The target is a HIT family protein from Pseudomonadota.

Target sequence: METVFTRILAGEIPAAIIHRDARLFAFMDAGQLNPGHVLVAPCEPYATLLDMDEDLAADLMRLAHRVARAVQDAFQPAGLTLLQANRPAGWQTVPHAHIHVLPRHENDGVGLVWPRKDPGIEILREYAARIRLN

Starting minibinder sequence: SNITFEELEKKDLLAYYQIKALANYFKAMGLPFSEIIDESKLNPEVFIIYSGLRKKYSEEDIIRLMEQYAQ

Modelled complex:
Amino acid sequence: METVFTRILAGEIPAAIIHRDARLFAFMDAGQLNPGHVLVAPCEPYATLLDMDEDLAADLMRLAHRVARAVQDAFQPAGLTLLQANRPAGWQTVPHAHIHVLPRHENDGVGLVWPRKDPGIEILREYAARIRLN
Amino acid sequence: SNITFEELEKKDLLAYYQIKALANYFKAMGLPFSEIIDESKLNPEVFIIYSGLRKKYSEEDIIRLMEQYAQ
């Protein structure tokens, strides 16, 4: 499957690549919403994080963490957001799993509105009981 | 400019994929493309892509390009 990120890996779309190995790569987002914005992704075009095996998903997060520390040191942002979205309802736009390492500043125009439900502790315990980790 | 979506593939390949991503997202969510101009309603991934495109293309051009792709 081809995605914009596989085209970048192939050298068909110009990008400033920070890291590339056999499984993972990191490159500067072309838009630079704030300076230092990096994308971290598997080389293979898994559609979502849920399609990746656990070891690769862990290594993706390790690389994102290394990138985040380097971005903090180099750009000194006021804050830092890591964002990983899965499927359109989860805000995913590019169907190739990726983590944004996004430098943040006060009033930088990035906003979210999500209403709270506040269901109370008994309902929260019911929700928790439905989640089975293996 | 009045660049068409077909011309975009050869002249700005990154923008070509970004227009496709936005159009496919709005279609999947059942949203009209014109809602992209209300930046206060955009989720972060859509906002990131749209704000990047807006550095090179107007609101009108972006909507027109999305419509051309979706035809």

All structures and changes in binding described here are computational predictions, and none has been confirmed by experiment.

The first variant, p.Leu42Asp, changes a binder loop residue that has no consistent contact with the target. It is predicted to be tolerated, and the starting design is kept. Asp42 only grazes target Trp91 and Val113, which suggests that this position lies at the margin of the interface.

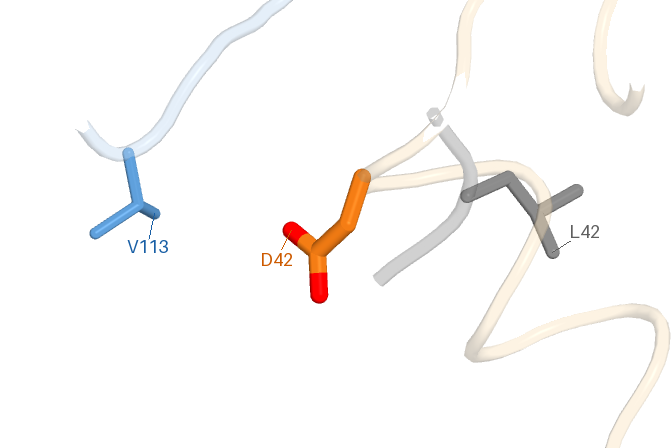
The p.Leu42Asp mutation near target Val113, with the old side chain gray, the new one orange and target residues blue. These views use one predicted model apiece and draw its polar contacts as dashes; the description keeps to bonds found in a majority of the models.

The next variant combines p.Ala21Arg, p.Met29Lys and p.Ile48Arg. In the binder's second helix, Ala21 brushes target Thr93 and Met29 rests against target Pro88 and Ala89; in its fourth, Ile48 meets target Leu33 and His37. The combination is predicted to be severely damaging, and no reliable complex emerges. Long cationic side chains may suit these close-fitting sites poorly.

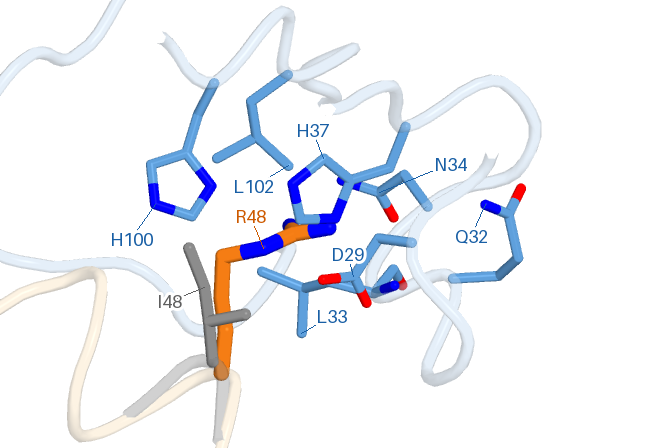
The p.Ile48Arg mutation, superimposed on the earlier design's pose, near target Leu33 and His37.

The mutation p.Ile49Tyr replaces a fourth-helix residue that leans on target Thr93. Predicted binding is weaker, and the binder's placement becomes uncertain. The aromatic ring may be too large for the space isoleucine fills.

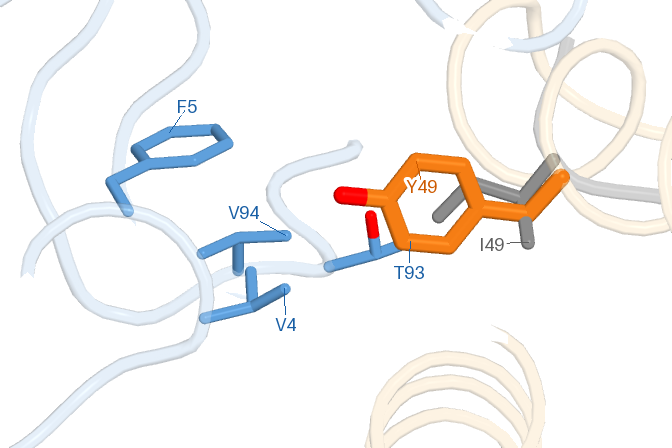
The p.Ile49Tyr mutation with target Val4, Phe5, Thr93 and Val94.

In p.Leu13Met, p.Ala28Val and p.Glu45Arg, the first two mutations alter second-helix contacts with target Ile13 and Pro88, respectively. The third removes a fourth-helix glutamate hydrogen-bonded to target Thr93, His98 and His100. The variant comes out far behind in the prediction, without a dependable binding mode. Arginine cannot accept hydrogen bonds as a carboxylate does, a plausible cause, though the mutations are not separated.

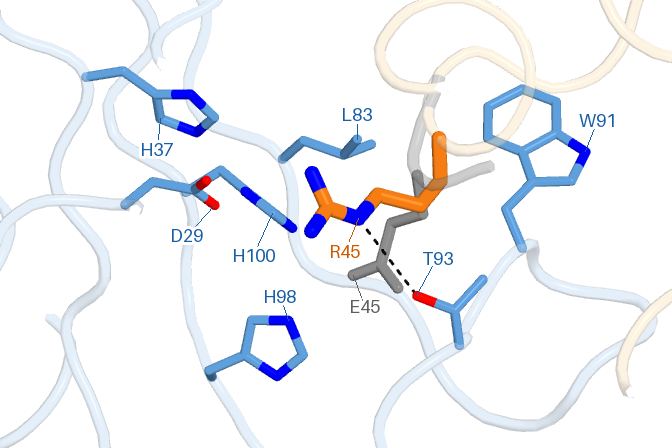
The p.Glu45Arg mutation with target Thr93, His98 and His100.

With p.Ala21Asp, an acid replaces the methyl group that skims target Thr93. This is predicted to be strongly advantageous, and the variant becomes the best design so far. Asp21 lightly touches target Val4, Thr93, Val94 and Pro95, while binder Leu13 and Tyr17 gain contacts with target Glu12 and Thr3, respectively. Such modest changes do not readily explain so large a gain.

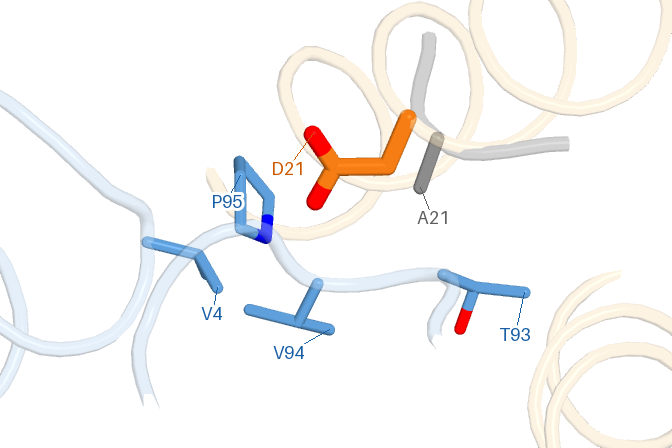
The p.Ala21Asp mutation with target Val4, Thr93, Val94 and Pro95.

On this background come p.Leu13Glu, p.Asp21Asn and p.Met29Phe. Leu13 lies against target Glu12 and Ile13, Asp21 beside target Thr93, and Met29 against target Pro88 and Ala89. Predicted binding is much weaker. Phe29 keeps methionine's partners and Glu13 forms a salt bridge with target Arg7, but binder Tyr17 loses its hydrogen bond to that arginine. This exchange, or the loss of charge at position 21, could be responsible.

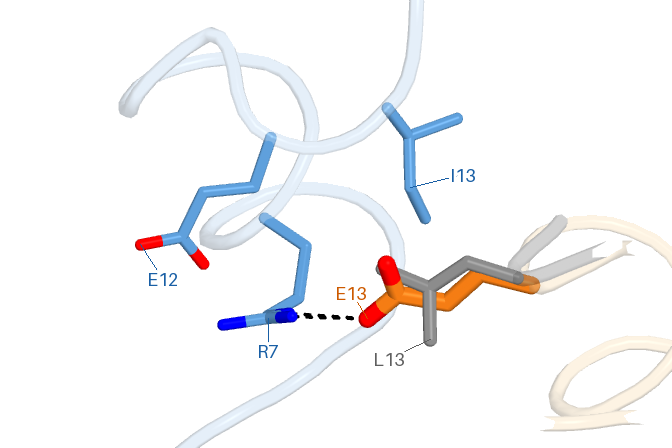
The p.Leu13Glu mutation with target Arg7, Glu12 and Ile13.

Three second-helix side chains shrink in p.Leu14Val, p.Tyr17Leu and p.Ala28Gly. Leu14 touches target Ile13 and Ala28 touches target Pro88, while Tyr17 covers target Thr3, Val4 and Arg7 and hydrogen-bonds to the arginine. The set is predicted to be highly damaging, leaving no credible docked structure. It probably removes too much contact surface, and glycine may also loosen the helix.

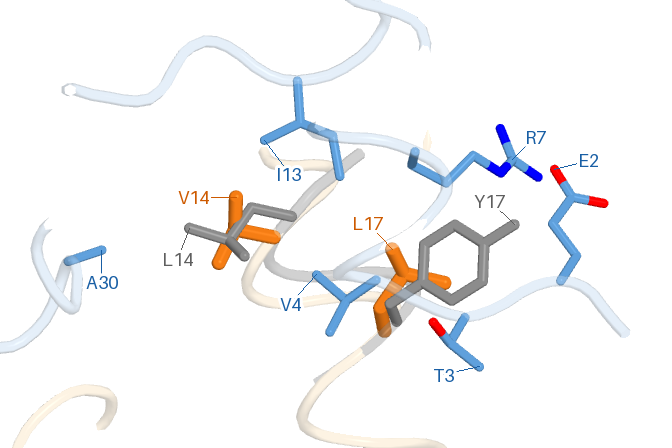
The p.Tyr17Leu and p.Leu14Val mutations near target Val4, Arg7 and Ile13.

The loop mutation p.Asn43Ser shortens a residue lying against target Trp91. The prediction is essentially unchanged, and Asn43 is retained. Serine makes the same contact, so either small polar side chain seems adequate.

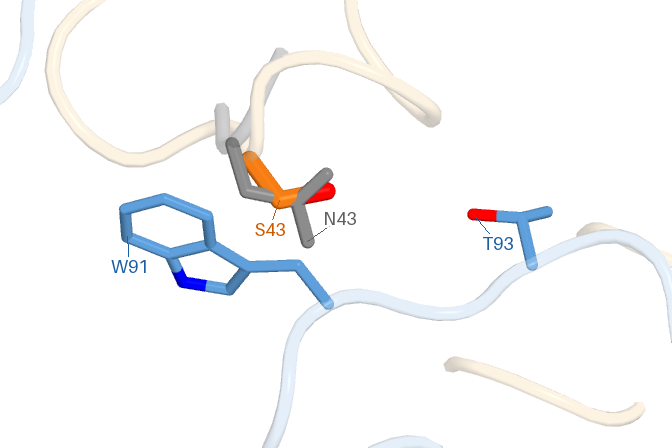
The p.Asn43Ser mutation with target Trp91 and Thr93.

Another variant joins p.Tyr17Ile, p.Asp21Gln and p.Glu45Ala. Tyr17 bonds to target Arg7, Asp21 borders target Thr93, and Glu45 bonds to that threonine and target His98 and His100. It falls far behind in the prediction, and the complex cannot be placed reliably. Removing a hydroxyl and both carboxylates probably strips polar anchors from both helices.

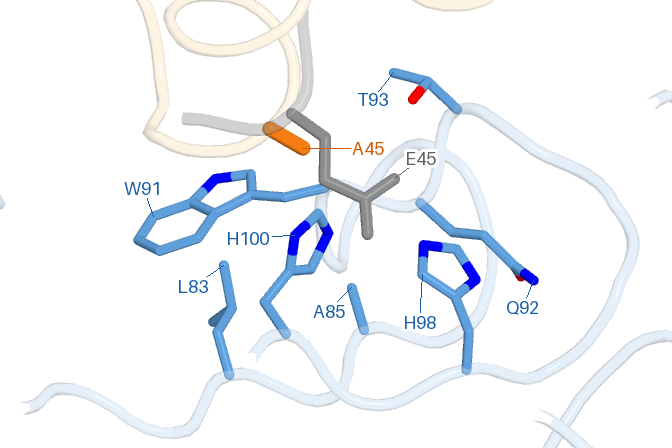
The p.Glu45Ala mutation with target Thr93, His98 and His100.

The mutations p.Leu14Phe, p.Glu45Gln and p.Phe47Leu alter, in turn, the contact with target Ile13, the bonds to the target's threonine and histidines, and a fourth-helix contact with target Leu33. Predicted binding is weaker. Phe14 additionally reaches target Val4 and Ala30, but Leu47 makes no lasting contact, and Gln45 hydrogen-bonds only to target His100. An amide appears to be an incomplete substitute for the carboxylate, although the other mutations may contribute.

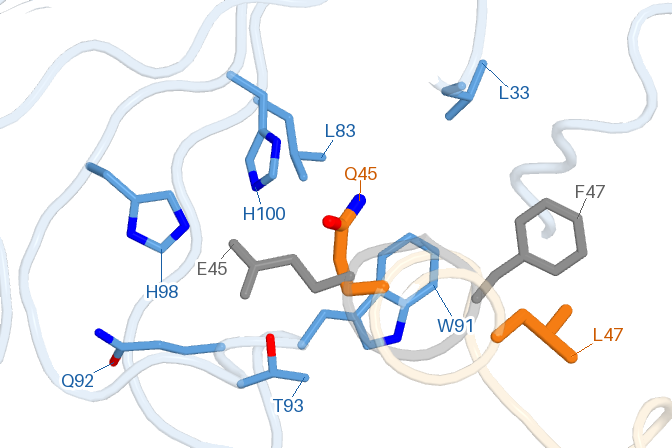
The p.Glu45Gln and p.Phe47Leu mutations near target Leu33, Thr93, His98 and His100.

Next, p.Ile48Tyr enlarges the residue resting on target Leu33 and His37. It is predicted to be strongly damaging. Tyr48 hydrogen-bonds to target Asp29 and the backbone of target Gly31 and Gln32, yet binder Tyr25 loses target Trp91 and binder Phe47 loses target Leu33. The local gains may come at the expense of fit elsewhere in this design.

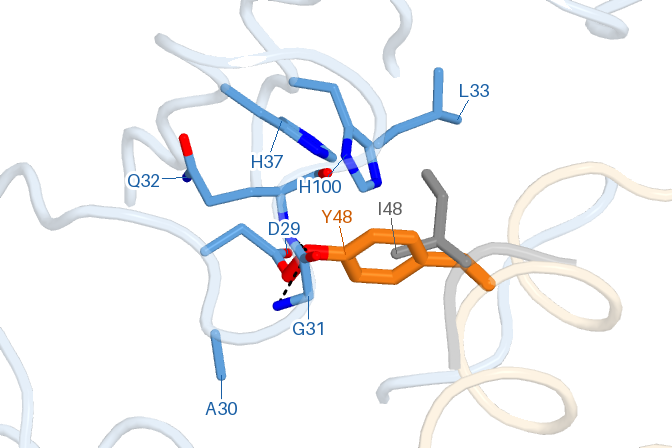
The p.Ile48Tyr mutation with target Asp29, Gly31, Gln32, Leu33 and His37.

A further variant carries p.Tyr25Arg, p.Met29Lys and p.Glu45Phe. Tyr25, in the second helix, spans target Pro88, Trp91 and Thr93; Met29 adjoins target Pro88 and Ala89; and Glu45 engages the target histidines. Predicted binding is far weaker, with no well-defined complex. Placing charges on a largely nonpolar patch and a nonpolar ring in a polar site likely mismatches both.

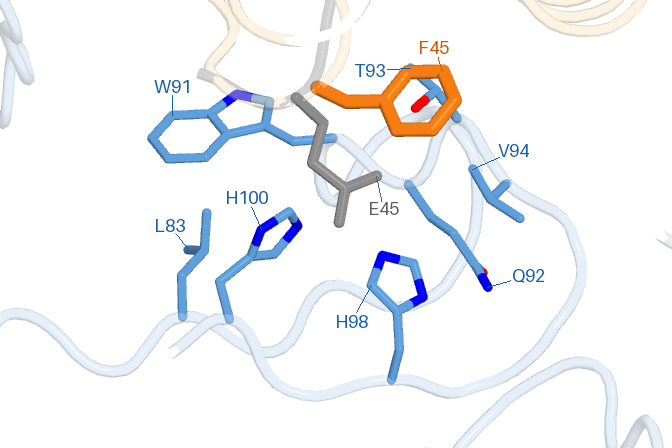
The p.Glu45Phe mutation, overlaid on the earlier design's pose, near target Trp91, His98 and His100.

In p.Leu13Glu, p.Tyr17Asn and p.Phe47Met, the outgoing residues touch the target at Glu12 and Ile13, at Thr3, Val4 and Arg7, and at Leu33, respectively. The variant comes out far behind in the prediction. Glu13 pairs with target Arg7 but sits close to target Glu12, Asn17 reaches only target Val4, and Met47 shifts to target Val110. Charge repulsion and the missing tyrosine ring may outweigh the salt bridge.

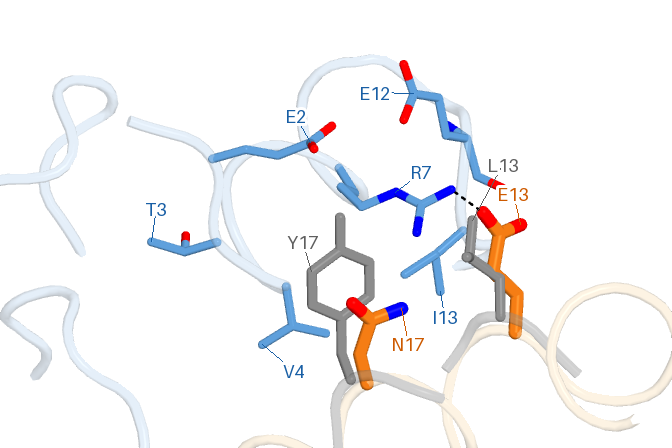
The p.Tyr17Asn and p.Leu13Glu mutations near target Val4, Arg7, Glu12 and Ile13.

The next combination is p.Tyr25Trp, p.Val46Ser and p.Ile48Tyr. Tyr25 contacts target Pro88, Trp91 and Thr93, Val46 in the fourth helix touches target Thr93, and Ile48 meets target Leu33 and His37. It is predicted to be advantageous and becomes the best design so far, with Asp21 retained.

Trp25 hydrogen-bonds to the backbone of target Pro88. Ser46 bonds to target Thr93 through both backbone and side chain, and binder Asn43 gains a bond to the same threonine. Tyr48 bonds to target Asp29 and His37 and the backbone of target Gln32 and Leu33. Since this tyrosine was predicted to be damaging alone, Trp25, Ser46 or both probably change how it is accommodated, but their shares cannot be separated.

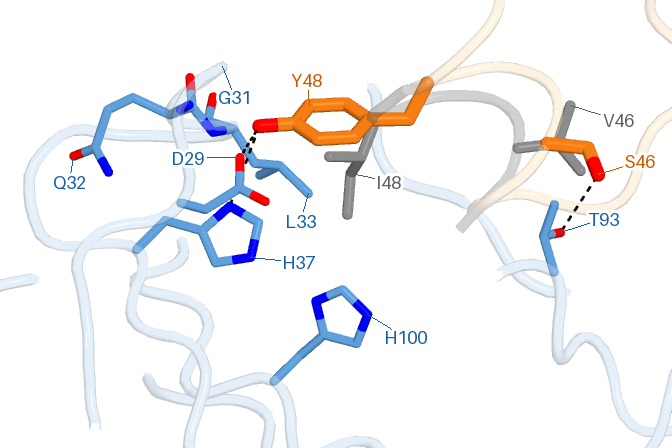
The p.Ile48Tyr and p.Val46Ser mutations near target Asp29, Leu33, His37 and Thr93.

This design then receives p.Asp21Leu, p.Leu22Asp and p.Glu45Lys. Asp21 touches target Thr93 and Leu22 only skims it, while Glu45 bonds to the backbone of target Thr93 and Val94 and to both histidines. The variant is predicted to be severely damaging and yields no trustworthy arrangement. Reversing the charge at position 45 and giving up Asp21 are both plausible causes.

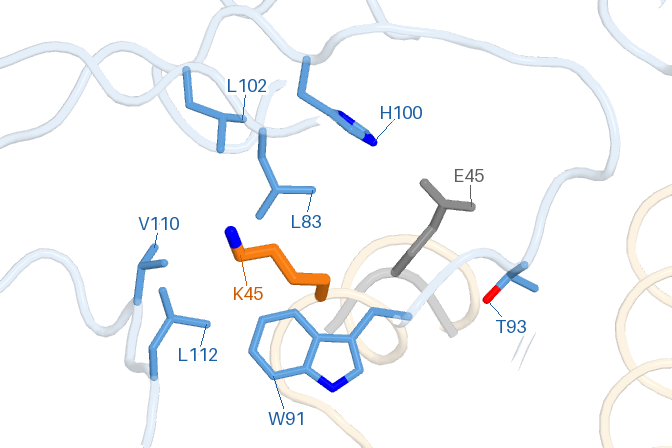
The p.Glu45Lys mutation, superimposed on the earlier design's pose, near target Trp91, Thr93 and His100.

With p.Tyr17Leu, p.Ala28Tyr and p.Tyr48Glu, the changes fall on Tyr17, now bonded to target Glu2 and Arg7; Ala28, against target Pro88; and Tyr48, bonded to target Asp29 and His37. Predicted binding is much weaker, and the binder's position is unresolved. Both tyrosines' bonds are forfeited, Glu48 may repel target Asp29, and Tyr28 may crowd the proline.

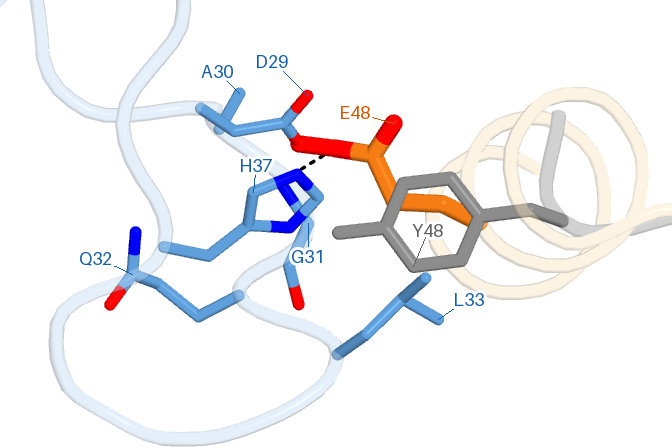
The p.Tyr48Glu mutation near target Asp29, Leu33 and His37.

The single mutation p.Glu45Leu replaces the carboxylate held by target Thr93, Val94, His98 and His100. It comes out behind in the prediction. Leu45 settles against target Leu83 and Trp91, while binder Trp25 and Asn43 lose their hold on target Thr93. Here the glutamate's role is isolated, and hydrophobic contact apparently cannot repay its hydrogen bonds.

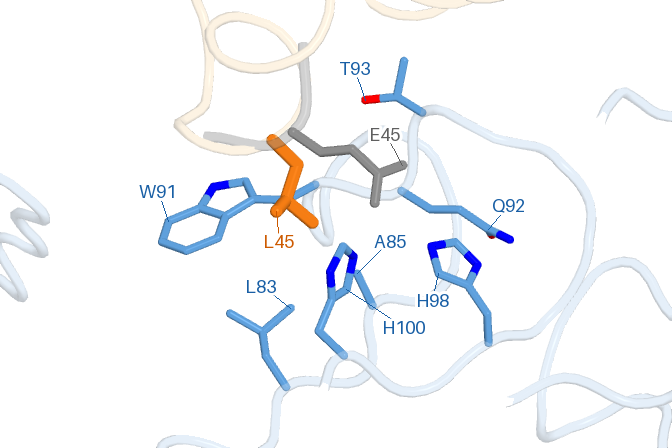
The p.Glu45Leu mutation near target Leu83, Trp91, Thr93, His98 and His100.

The mutation p.Met29Pro changes the helical residue covering target Pro88 and Ala89. It is predicted to be highly damaging, with no convincing complex. Proline lacks both methionine's reach and a backbone amide hydrogen, so it may shorten the contact and distort the helix.

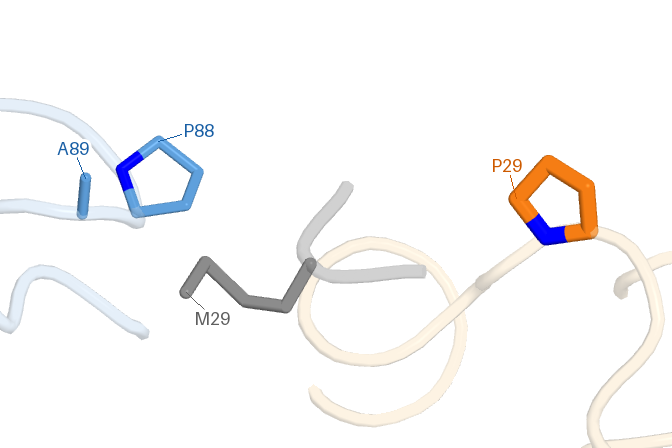
The p.Met29Pro mutation, overlaid on the earlier design's pose, beside target Pro88 and Ala89.

In p.Met29Tyr, p.Asn43Trp and p.Pro44Leu, Met29 again gives up its place against target Pro88 and Ala89. Asn43 and Pro44, at the start of the fourth helix, both touch target Trp91, and Asn43 bonds to target Thr93. Predicted binding is far weaker. Trp43 and Leu44 still meet the target tryptophan, but Tyr29 has no stable partner, and hydrogen bonds from positions 43 and 46 to target Thr93 are lost. The added bulk may disturb this polar network.

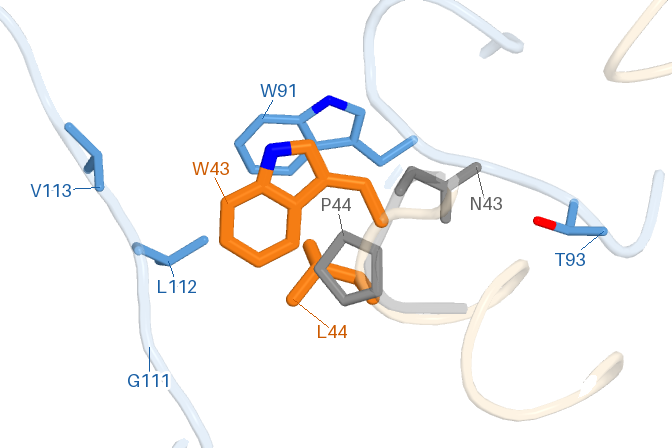
The p.Asn43Trp and p.Pro44Leu mutations near target Trp91, Thr93 and Leu112.

The best design overall carries p.Ala21Asp, p.Tyr25Trp, p.Val46Ser and p.Ile48Tyr. Its interface is confidently modelled, and its predicted binding is much stronger than that of the starting design.

Final sequence: SNITFEELEKKDLLAYYQIKDLANWFKAMGLPFSEIIDESKLNPESFYIYSGLRKKYSEEDIIRLMEQYAQ

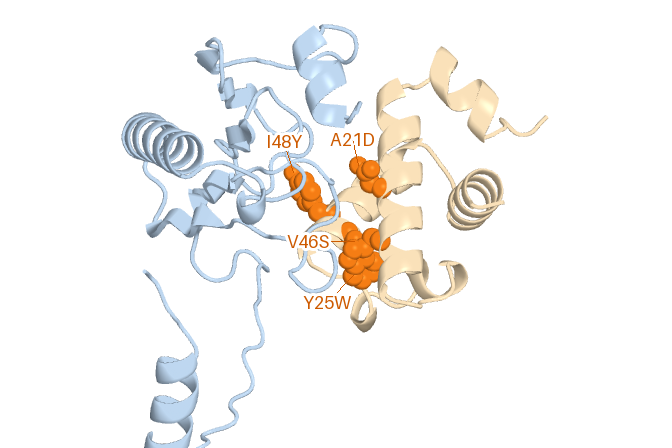
The final complex, with the target pale blue, the binder pale orange and the side chains that differ from the start as orange spheres.

The predictions favor a binder with a polar center around target Thr93. Glu45 accepts hydrogen bonds from the target's backbone and histidines, supported by small polar residues at binder positions 43 and 46. Aspartate at position 21 gives the clearest single gain, though its mechanism is unclear.

Around this center, the favored design places Trp25, Ala28 and Met29 against target Pro88, Pro44 against target Trp91, leucines at 13 and 14 against target Ile13, and Tyr17 across target Val4 and Arg7. Tyr48 suits target Asp29 and His37, but is favored only in the design that also has Trp25 and Ser46.

The predictions argue against replacing Glu45, putting proline at 29 or enlarging Ile49 to tyrosine. Less directly, since the evidence comes from combined mutations, they disfavor losing Tyr17, placing an acid at 13, and adding positive charges or extra bulk at 43 and 44 or positive charges against target Pro88.